# Side-chain swaps in a nanobody against a helix-turn-helix regulator

The starting design was a nanobody modelled against a helix-turn-helix transcriptional regulator from Pseudomonadota, possibly a single domain of that protein.

Target sequence: MREQISSRLREERRRLGFSSQADFAAEIGASSSSVHNYEAGKRSPDAEYLAKVAEIGGDVLYILTGQRSVGELAPDEAALLDNYRHSPPEKQSALREVGASFAQRDEAVKKARQSHR

Starting nanobody: QVQLVESGGGLVQAGGTLKLSCAASGSISSLRTMAWYRQAPGKQRELVASIYLSDSTNYADSVKGRFTISKDNAENTLYLRMNSLKPEDTAVYYCKAYNANRYTASHYWGQGTQVTVSS

Backbone model:
């Protein structure tokens, strides 16, 4: 449990764009020693620490469970989702079909390219 | 893309007051954090104050009670009001903005404004 949480804390710091523990500590208002101790698994993070990480966009659900939350949407993504939710069922189905055909996931795009060649 | 332009730096006597401004432009509606950092000659850059999307604030111990961070959402401007200035506050002051979502993290810095506090 603690090892998994400490590893995901480090992963999240790097995803949030902080290569340095000291720079991360400054940004969230924590001490460098606290960041180090939590990422080394010497102590479990308390709720206040996790709240500071969440404040700058850290995925606390992922840190605690290993499952990524849906997360925050960019404004254009939020608008697209809102338009979808306010569309009739048949148009929602069409939007899902268009989205699936345009999607360029690494695995899906690679498989589709390989099968056509 | 976010552009940050600082102003309000200068020379002031110890005990004096300055107000720094940072005008933000571009894709600013999604910013999570704005902050002031400073770097004195021969020292590492340090956080001075930050303000988060929740409007909570954080201050370095060395400036608590003397400095106030605030933002004006209508003017898209971050402020740092600095009271009771000391020679130790002499530094280049940088405005910083930060955003992250599930896929990207972006850090934006201004070019800095010099604050010099004479004894």
């Amino acid at each position: 449990m603690r090892e998994q949480i400490s590893s995901r804390l480090r992963e999240e710091r790097r995803r949030l764009g902080f290569s340095s523990q000291a720079d991360f500590a400054a940004e969230i208002g924590a001490s460098s020693s606290s960041v180090h101790n939590y990422e080394a698994g010497k102590r479990s993070p308390d709720a206040e620490y996790l709240a500071k990480v969440a404040e700058i966009g850290g995925d606390v659900l992922y840190i605690l469970t290993g499952q990524r939350s849906v997360g925050e949407l960019a404004p254009d993504e939020a608008a697209l989702l809102d338009n979808y939710r306010h569309s009739p069922p048949e148009k929602q189905s069409a939007l899902r079909e268009v989205g699936a055909s345009f999607a360029q996931r690494d695995e899906a795009v690679k498989k589709a390219r390989q099968s056509h060649r | 893309q976010v552009q940050l332009v600082e102003s309000g730096g200068g020379l002031v006597q110890a005990g004096g007051t300055l107000k720094l401004s940072c005008a933000a432009s571009g894709s600013i509606s999604s910013l999570r954090t704005m902050a002031w950092y400073r770097q004195a000659p021969g020292k590492q850059r340090e956080l001075v104050a930050s303000i988060y999307l929740s409007d909570s604030t954080n201050y370095a111990d060395s400036v608590k009670g003397r400095f106030t961070i605030s933002k004006d959402n209508a003017e898209n401007t971050l402020y740092l009001r600095m009271n009771s200035l000391k020679p130790e506050d002499t530094a280049v002051y940088y405005c910083k903005a930060y955003n992250a979502n599930r896929y990207t993290a972006s850090h934006y810095w201004g070019q800095g404004t010099q604050v010099t506090v004479s004894s």

Residues are numbered sequentially along each chain, not by an antibody scheme. The nanobody lay across target helices and their adjoining loops. Its framework Y37 hydrogen-bonded to target E27, which also formed a salt bridge with binder K96. CDR1 and CDR2 met the helix carrying target E55 and I56, while CDR3 ran along target R15 to F18 and reached the loop at S69.

All structures and binding effects described here were computed, and none was measured in a laboratory. Each trial changed the baseline, meaning the best design so far, and was judged against it. Swaps always refer to binder residues.

## Trial 1: Y52->W/N58->H

In CDR2, Y52 hydrogen-bonded to the target's E27 backbone and rested against E55 and I56, while N58 touched target G29. Predicted affinity decreased, and the starting design remained the baseline. The tryptophan met target I28, K52 and E55, and the histidine stayed on G29. The larger rings may have fitted less well, though either swap could have been responsible.

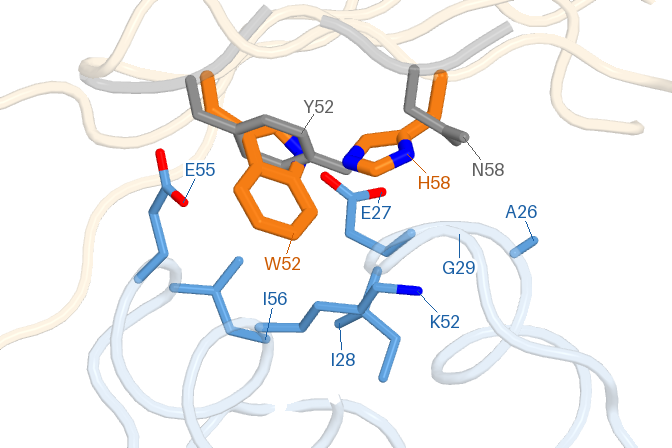
Y52->W/N58->H near target E27, G29 and E55, with old side chains gray, new ones orange and target residues blue. These views use one predicted model apiece and draw its polar contacts as dashes; the text counts only contacts that most of the models share.

## Trial 2: Y52->L/R102->F

Y52 again gave up its place beside target E27, E55 and I56. In CDR3, R102 had bonded through its backbone to target R15 and also to the S69 backbone. Predicted affinity increased, making this the baseline.

L52 touched only target E55, while binder T33, S50 and N58 gained hydrogen bonds to target E27. F102 kept the R15 bond and lay across target G58, D59, S69 and G71. Glycines leave the backbone accessible to a flat ring, and the smaller leucine may have let its neighbours settle around E27.

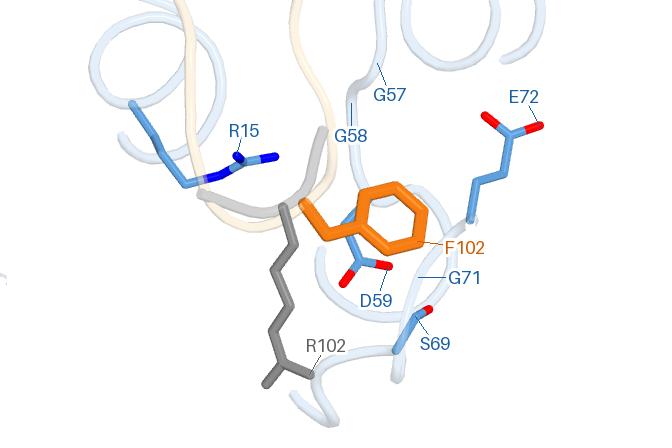
R102->F among target R15, G58, D59, S69 and G71.

## Trial 3: R32->F/F102->H

R32 in CDR1 bonded to the target's E55 backbone, touched I56 and G57, and formed a salt bridge with E72. F102 covered the target loops around G58 and S69. The pair decreased predicted affinity and was dropped. F32 kept the packing but could not supply arginine's polar interactions, and H102 shifted toward target S69 to G71, leaving G58 and D59. Either loss could have mattered.

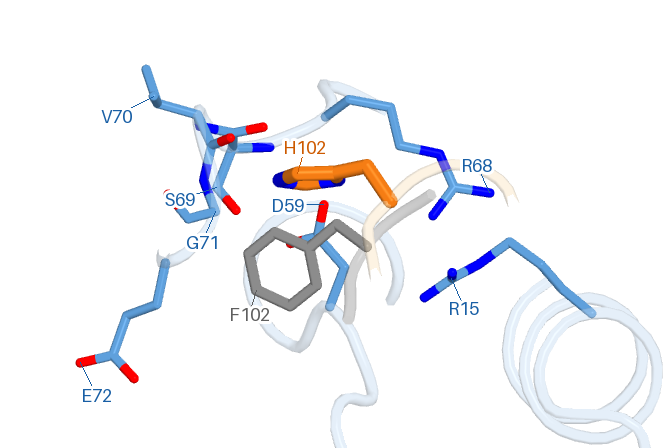
F102->H beside target R15, D59 and S69 to G71.

## Trial 4: N101->K/Y103->S

These CDR3 positions flanked F102. The N101 backbone bonded to target R15, whereas Y103 only grazed target R15, V70 and G71. Predicted affinity decreased. K101 found no lasting partner, and F102 lost its bond to target R15 and its contact with D59 and S69. Since an unchanged neighbour suffered too, the swaps probably altered the loop's shape.

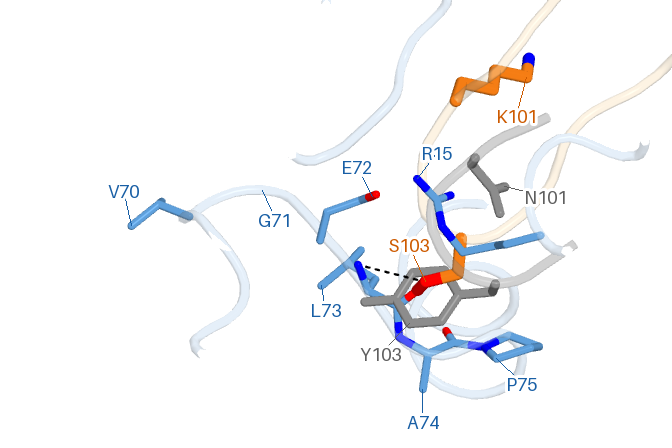
N101->K/Y103->S near target R15 and V70 to E72.

## Trial 5: Y98->F/Y103->H

In CDR3, Y98 sat against target F18 and I56 and bonded to the I56 backbone, while Y103 lay at the fringe near target R15. An increase in predicted affinity carried both swaps into the baseline. Lacking the hydroxyl, F98 lost the bond but added target L16 to its hydrophobic contacts. H103 merely brushed R15. The contacts did not reveal which swap helped.

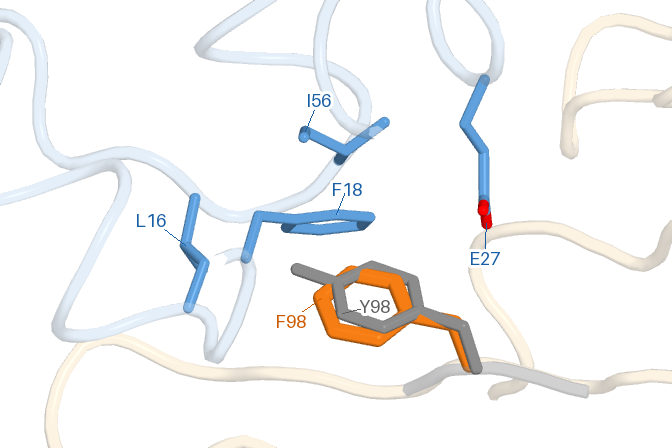
Y98->F beside target L16, F18, E27 and I56.

## Trial 6: T33->I/F98->Y

T33 in CDR1 hydrogen-bonded to target E27, and F98 touched target L16, F18 and I56. Predicted affinity increased, so the baseline now carried I33, L52, F102 and H103, with tyrosine restored at 98.

I33 traded the hydrogen bond for packing against target E27 and I56, and Y98 regained its bond to the I56 backbone. Because E27 had other polar partners, nonpolar contact may have been worth more than threonine's bond, although the isoleucine was not tested alone.

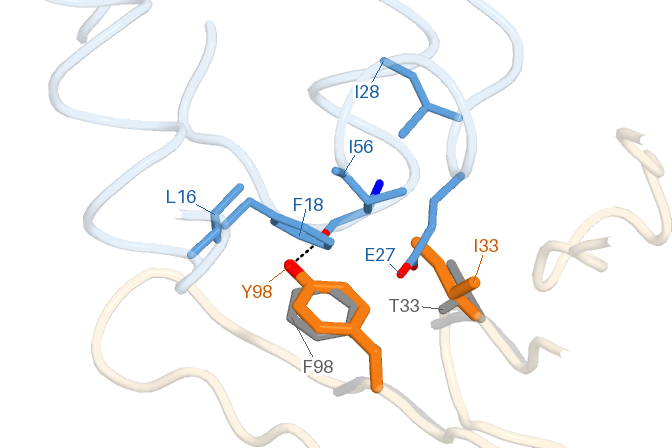
T33->I/F98->Y around target F18, E27 and I56.

## Trial 7: L53->F/S54->I

In CDR2, L53 skimmed target E55, while S54 held it through backbone and side-chain hydrogen bonds. Predicted affinity decreased, leaving the baseline unchanged. F53 made no consistent contact, and I54 touched E55 without bonding to it. A small hydroxyl probably suited this carboxylate better than a branched hydrocarbon did.

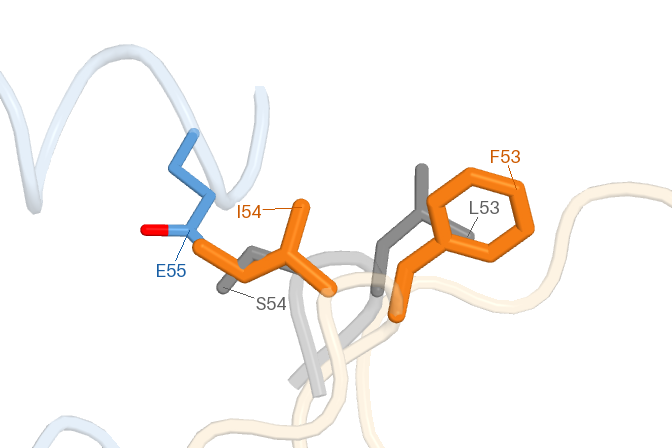
L53->F/S54->I next to target E55.

## Trial 8: F102->D/H107->Q

F102 bonded to target R15 and covered the neighbouring loops. Farther along CDR3, H107 bonded to the target's L16 backbone and lay against G17 and F18. Predicted affinity decreased sharply. D102 made only a bond to the target's G71 backbone, and Q107 had no stable contact. Losing both rings likely hurt, and the aspartate may also have been repelled by target D59.

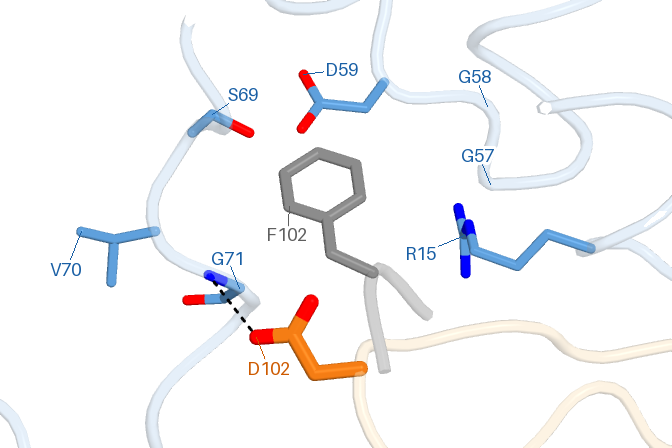
F102->D near target R15, D59, S69 and G71.

## Trial 9: I33->N/A105->W

I33 rested on target E27 and I56, and A105 in CDR3 touched target L16. There was a large decrease in predicted affinity, and the nanobody could not be placed reliably. A polar amide in a packing position, or tryptophan in an alanine-sized space, might have disrupted the fit, but no dependable contacts were available to check either idea.

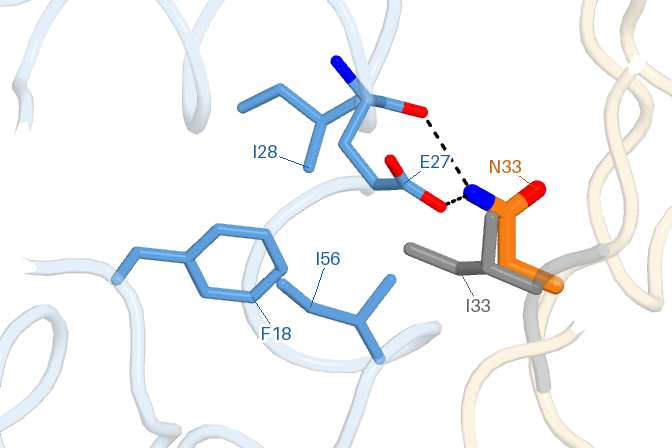
I33->N with target F18, E27, I28 and I56.

## Trial 10: S50->I/H103->W

S50 in CDR2 nestled against target E27 and bonded to its backbone, while H103 lightly touched target R15 and V70. Predicted affinity decreased steeply, with the binding arrangement left uncertain. Isoleucine removed a hydroxyl and added bulk beside E27, a plausible cause, though the tryptophan could have contributed.

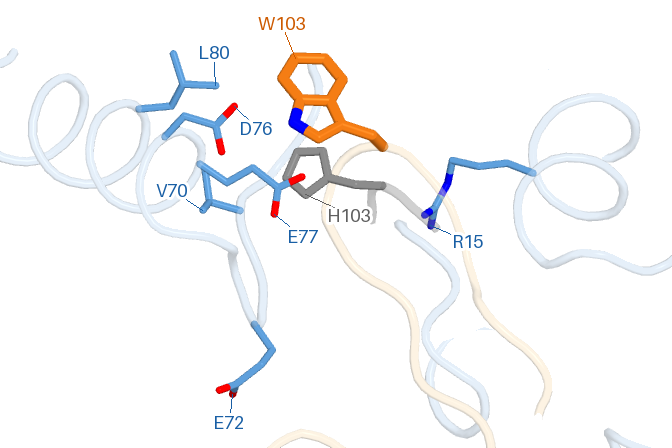
H103->W with target R15, V70, E72 and D76.

## Trial 11: I33->L/F102->V

I33 spanned target E27 and I56, and F102 spread over target G58, D59, S69 and G71. With these swaps, predicted affinity decreased. L33 no longer reached I56, and V102 retained only the backbone bond to target R15. Both replacements were hydrophobic, suggesting that shape and reach mattered as well as nonpolar character.

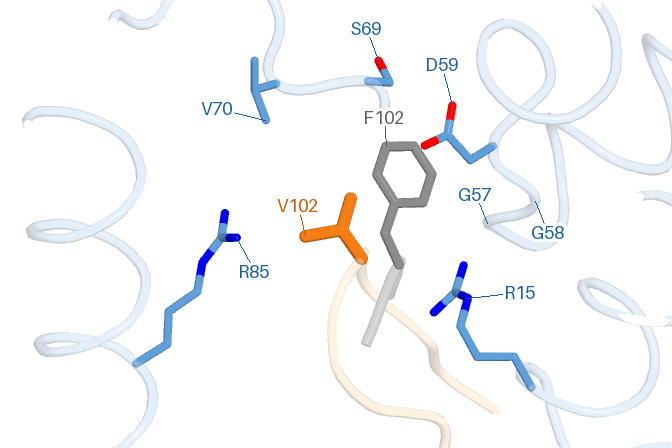
F102->V beside target R15, G58, D59 and S69.

## Trial 12: N58->L/F102->L

Binder N58 bonded to the target's E27 backbone and touched G29, while F102 lay on the target loops. The result was a large decrease in predicted affinity. L102 kept much of the loop contact, but L58 lost its bond, and binder L47 and S50 also came away from E27. Disturbance around that glutamate may therefore have been the greater cost.

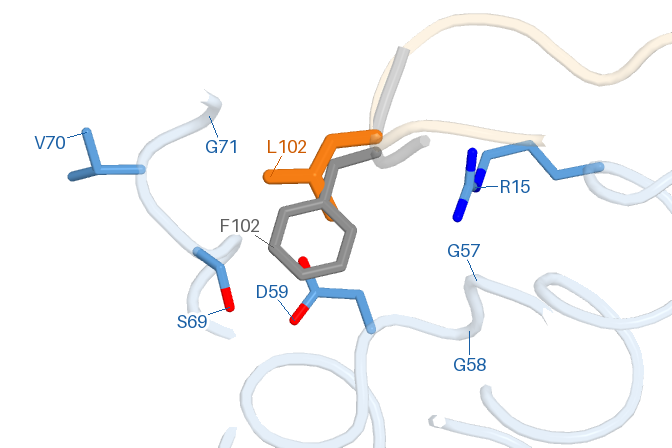
F102->L among target R15, D59 and S69 to G71.

## Trial 13: I33->S/L52->G

I33 contacted target E27 and I56, and L52 leaned on target E55. Predicted affinity decreased greatly. S33 hydrogen-bonded to E27, but G52 hardly reached E55, and binder Y37, L47 and S50 each lost an interaction with E27. The new bond apparently could not make up for removing so much side-chain volume.

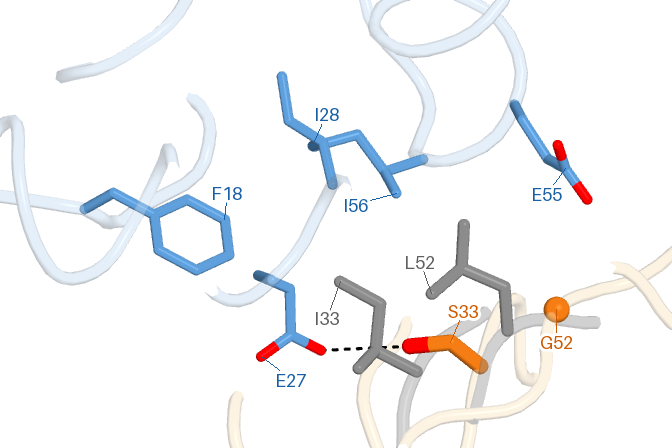
I33->S/L52->G near target E27, E55 and I56.

## Trial 14: F102->R/H107->S

F102 covered the target loops around G58 and S69, and H107 lay along target L16 to F18. Predicted affinity decreased. The restored arginine bonded to the backbones of target S69 and V70 but left G58 and D59 uncovered. S107 had no persistent partner, and binder Y98 moved off target I56. Here too, added hydrogen bonds seemed a poor exchange for ring packing.

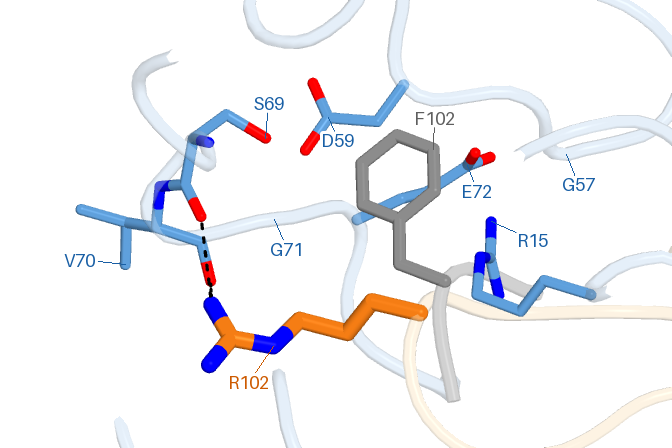
F102->R beside target R15, D59, S69 and V70.

## Trial 15: A100->N/H107->Q

A100 in CDR3 made only glancing contact with target L16, I56 and G57, while H107 engaged target L16, G17 and F18. A steep decrease in predicted affinity followed. Q107 held only L16, and N100 brushed target G57 and V70 to E72. Binder R32 and I33 both lost contact with target I56, so despite some new bonds elsewhere, the larger residue at 100 may have displaced the nanobody.

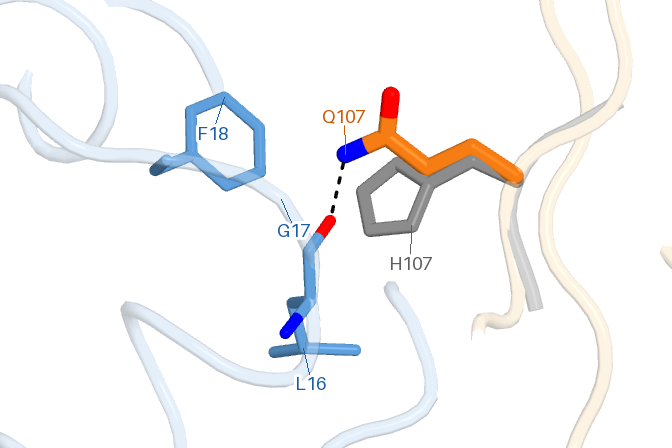
H107->Q by target L16, G17 and F18, with the old binder laid onto the new pose.

## Trial 16: R32->V/N101->D

R32 bonded to the target's E55 backbone and touched I56 and G57, and the N101 backbone bonded to target R15. Predicted affinity decreased markedly. D101 preserved its bond, but V32 kept only the I56 contact. Valine lacked arginine's reach and hydrogen-bond donors, and both swaps made the binder more negative, which may have been unfavorable near the target's acidic residues.

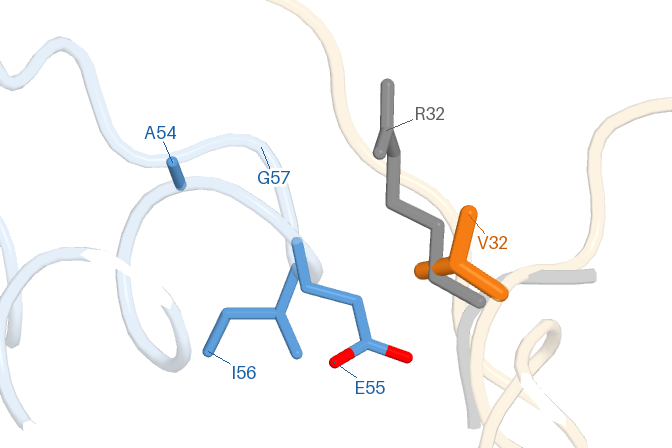
R32->V against target A54, E55, I56 and G57.

## Trial 17: S50->D/Y98->P

S50 bonded to the target's E27 backbone, and Y98 sat on target F18 and I56. Predicted affinity decreased by a wide margin, and no trustworthy complex emerged. Aspartate would have brought negative charge close to E27, while proline would have removed an aromatic ring and constrained the backbone. Both explanations remained conjecture.

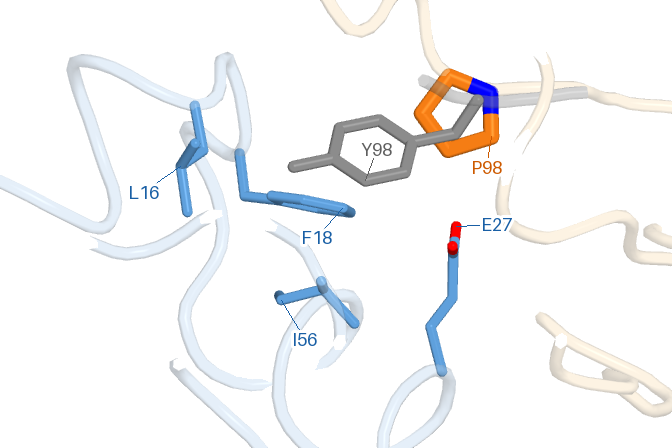
Y98->P near target L16, F18, E27 and I56, with the variant laid onto the earlier design's pose.

## Trial 18: I33->L/Y98->W

I33 and Y98 shared target I56, also touching E27 and F18 respectively. This pair sharply decreased predicted affinity and left the nanobody's position unresolved. Leucine at 33 had still allowed a defined complex in trial 11, so suspicion fell on the bulkier tryptophan, alone or in combination with it.

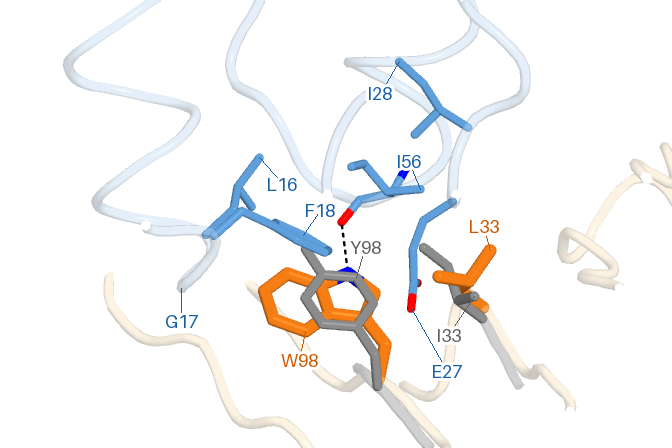
I33->L/Y98->W around target L16, F18, E27 and I56.

## Trial 19: L52->T/Y98->F

L52 rested against target E55, while Y98 touched target F18 and I56 and bonded to the latter's backbone. Predicted affinity decreased greatly. T52 gained a hydrogen bond to E55, but binder S54 lost its backbone bond there and S50 lost its packing against target E27. F98 made the same contacts as in trial 5, which pointed toward threonine or the pairing, though phenylalanine might also have been less suitable alongside I33.

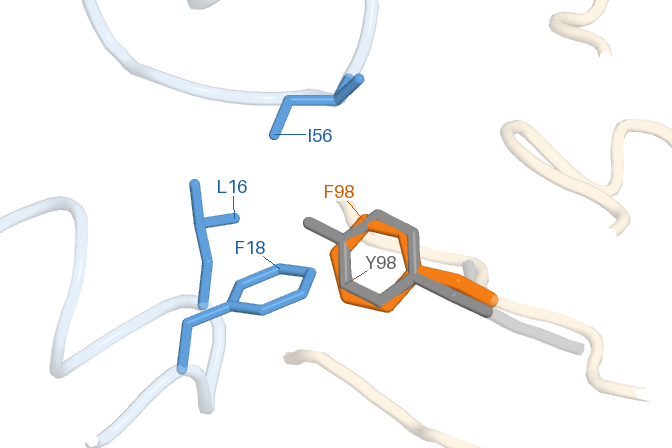
Y98->F next to target L16, F18 and I56.

## The final design and what this target wants

The best design was the baseline set in trial 6. It differed from the start by T33->I/Y52->L/R102->F/Y103->H, with a large increase in predicted affinity and a confidently modelled interface.

Final nanobody: QVQLVESGGGLVQAGGTLKLSCAASGSISSLRIMAWYRQAPGKQRELVASILLSDSTNYADSVKGRFTISKDNAENTLYLRMNSLKPEDTAVYYCKAYNANFHTASHYWGQGTQVTVSS

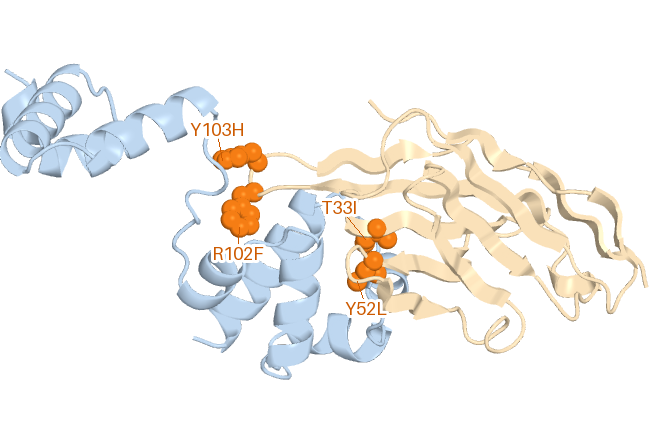
The whole final complex, with the target pale blue, the binder pale orange and side chains that differ from the start as orange spheres.

The predictions favor surrounding target E27 with polar partners: a positive charge at binder K96 and hydrogen bonds from Y37, S50 and N58. Beside these, they favor isoleucine at binder 33 to span target E27 and I56. Around target E55, they prefer a medium-sized hydrophobic residue at binder 52, a small hydroxyl at 54 and arginine's long reach at 32.

In CDR3, the favored residues are tyrosine at 98 against target F18 and I56, phenylalanine at 102 across the glycine-containing target loops, and histidine at 107 along target L16 to F18. The backbone at binder 101 and 102 should stay within bonding distance of target R15. Phenylalanine at 98 depended on context, and the contacts gave H103 no clear role.

Because swaps came in pairs, these individual preferences are inferences. Together, the predictions argue against adding acidic residues, shrinking the packing side chains, forcing bulk into small positions, or replacing the polar partners of target E27 and E55 at binder 50, 54 and 58 with hydrocarbons.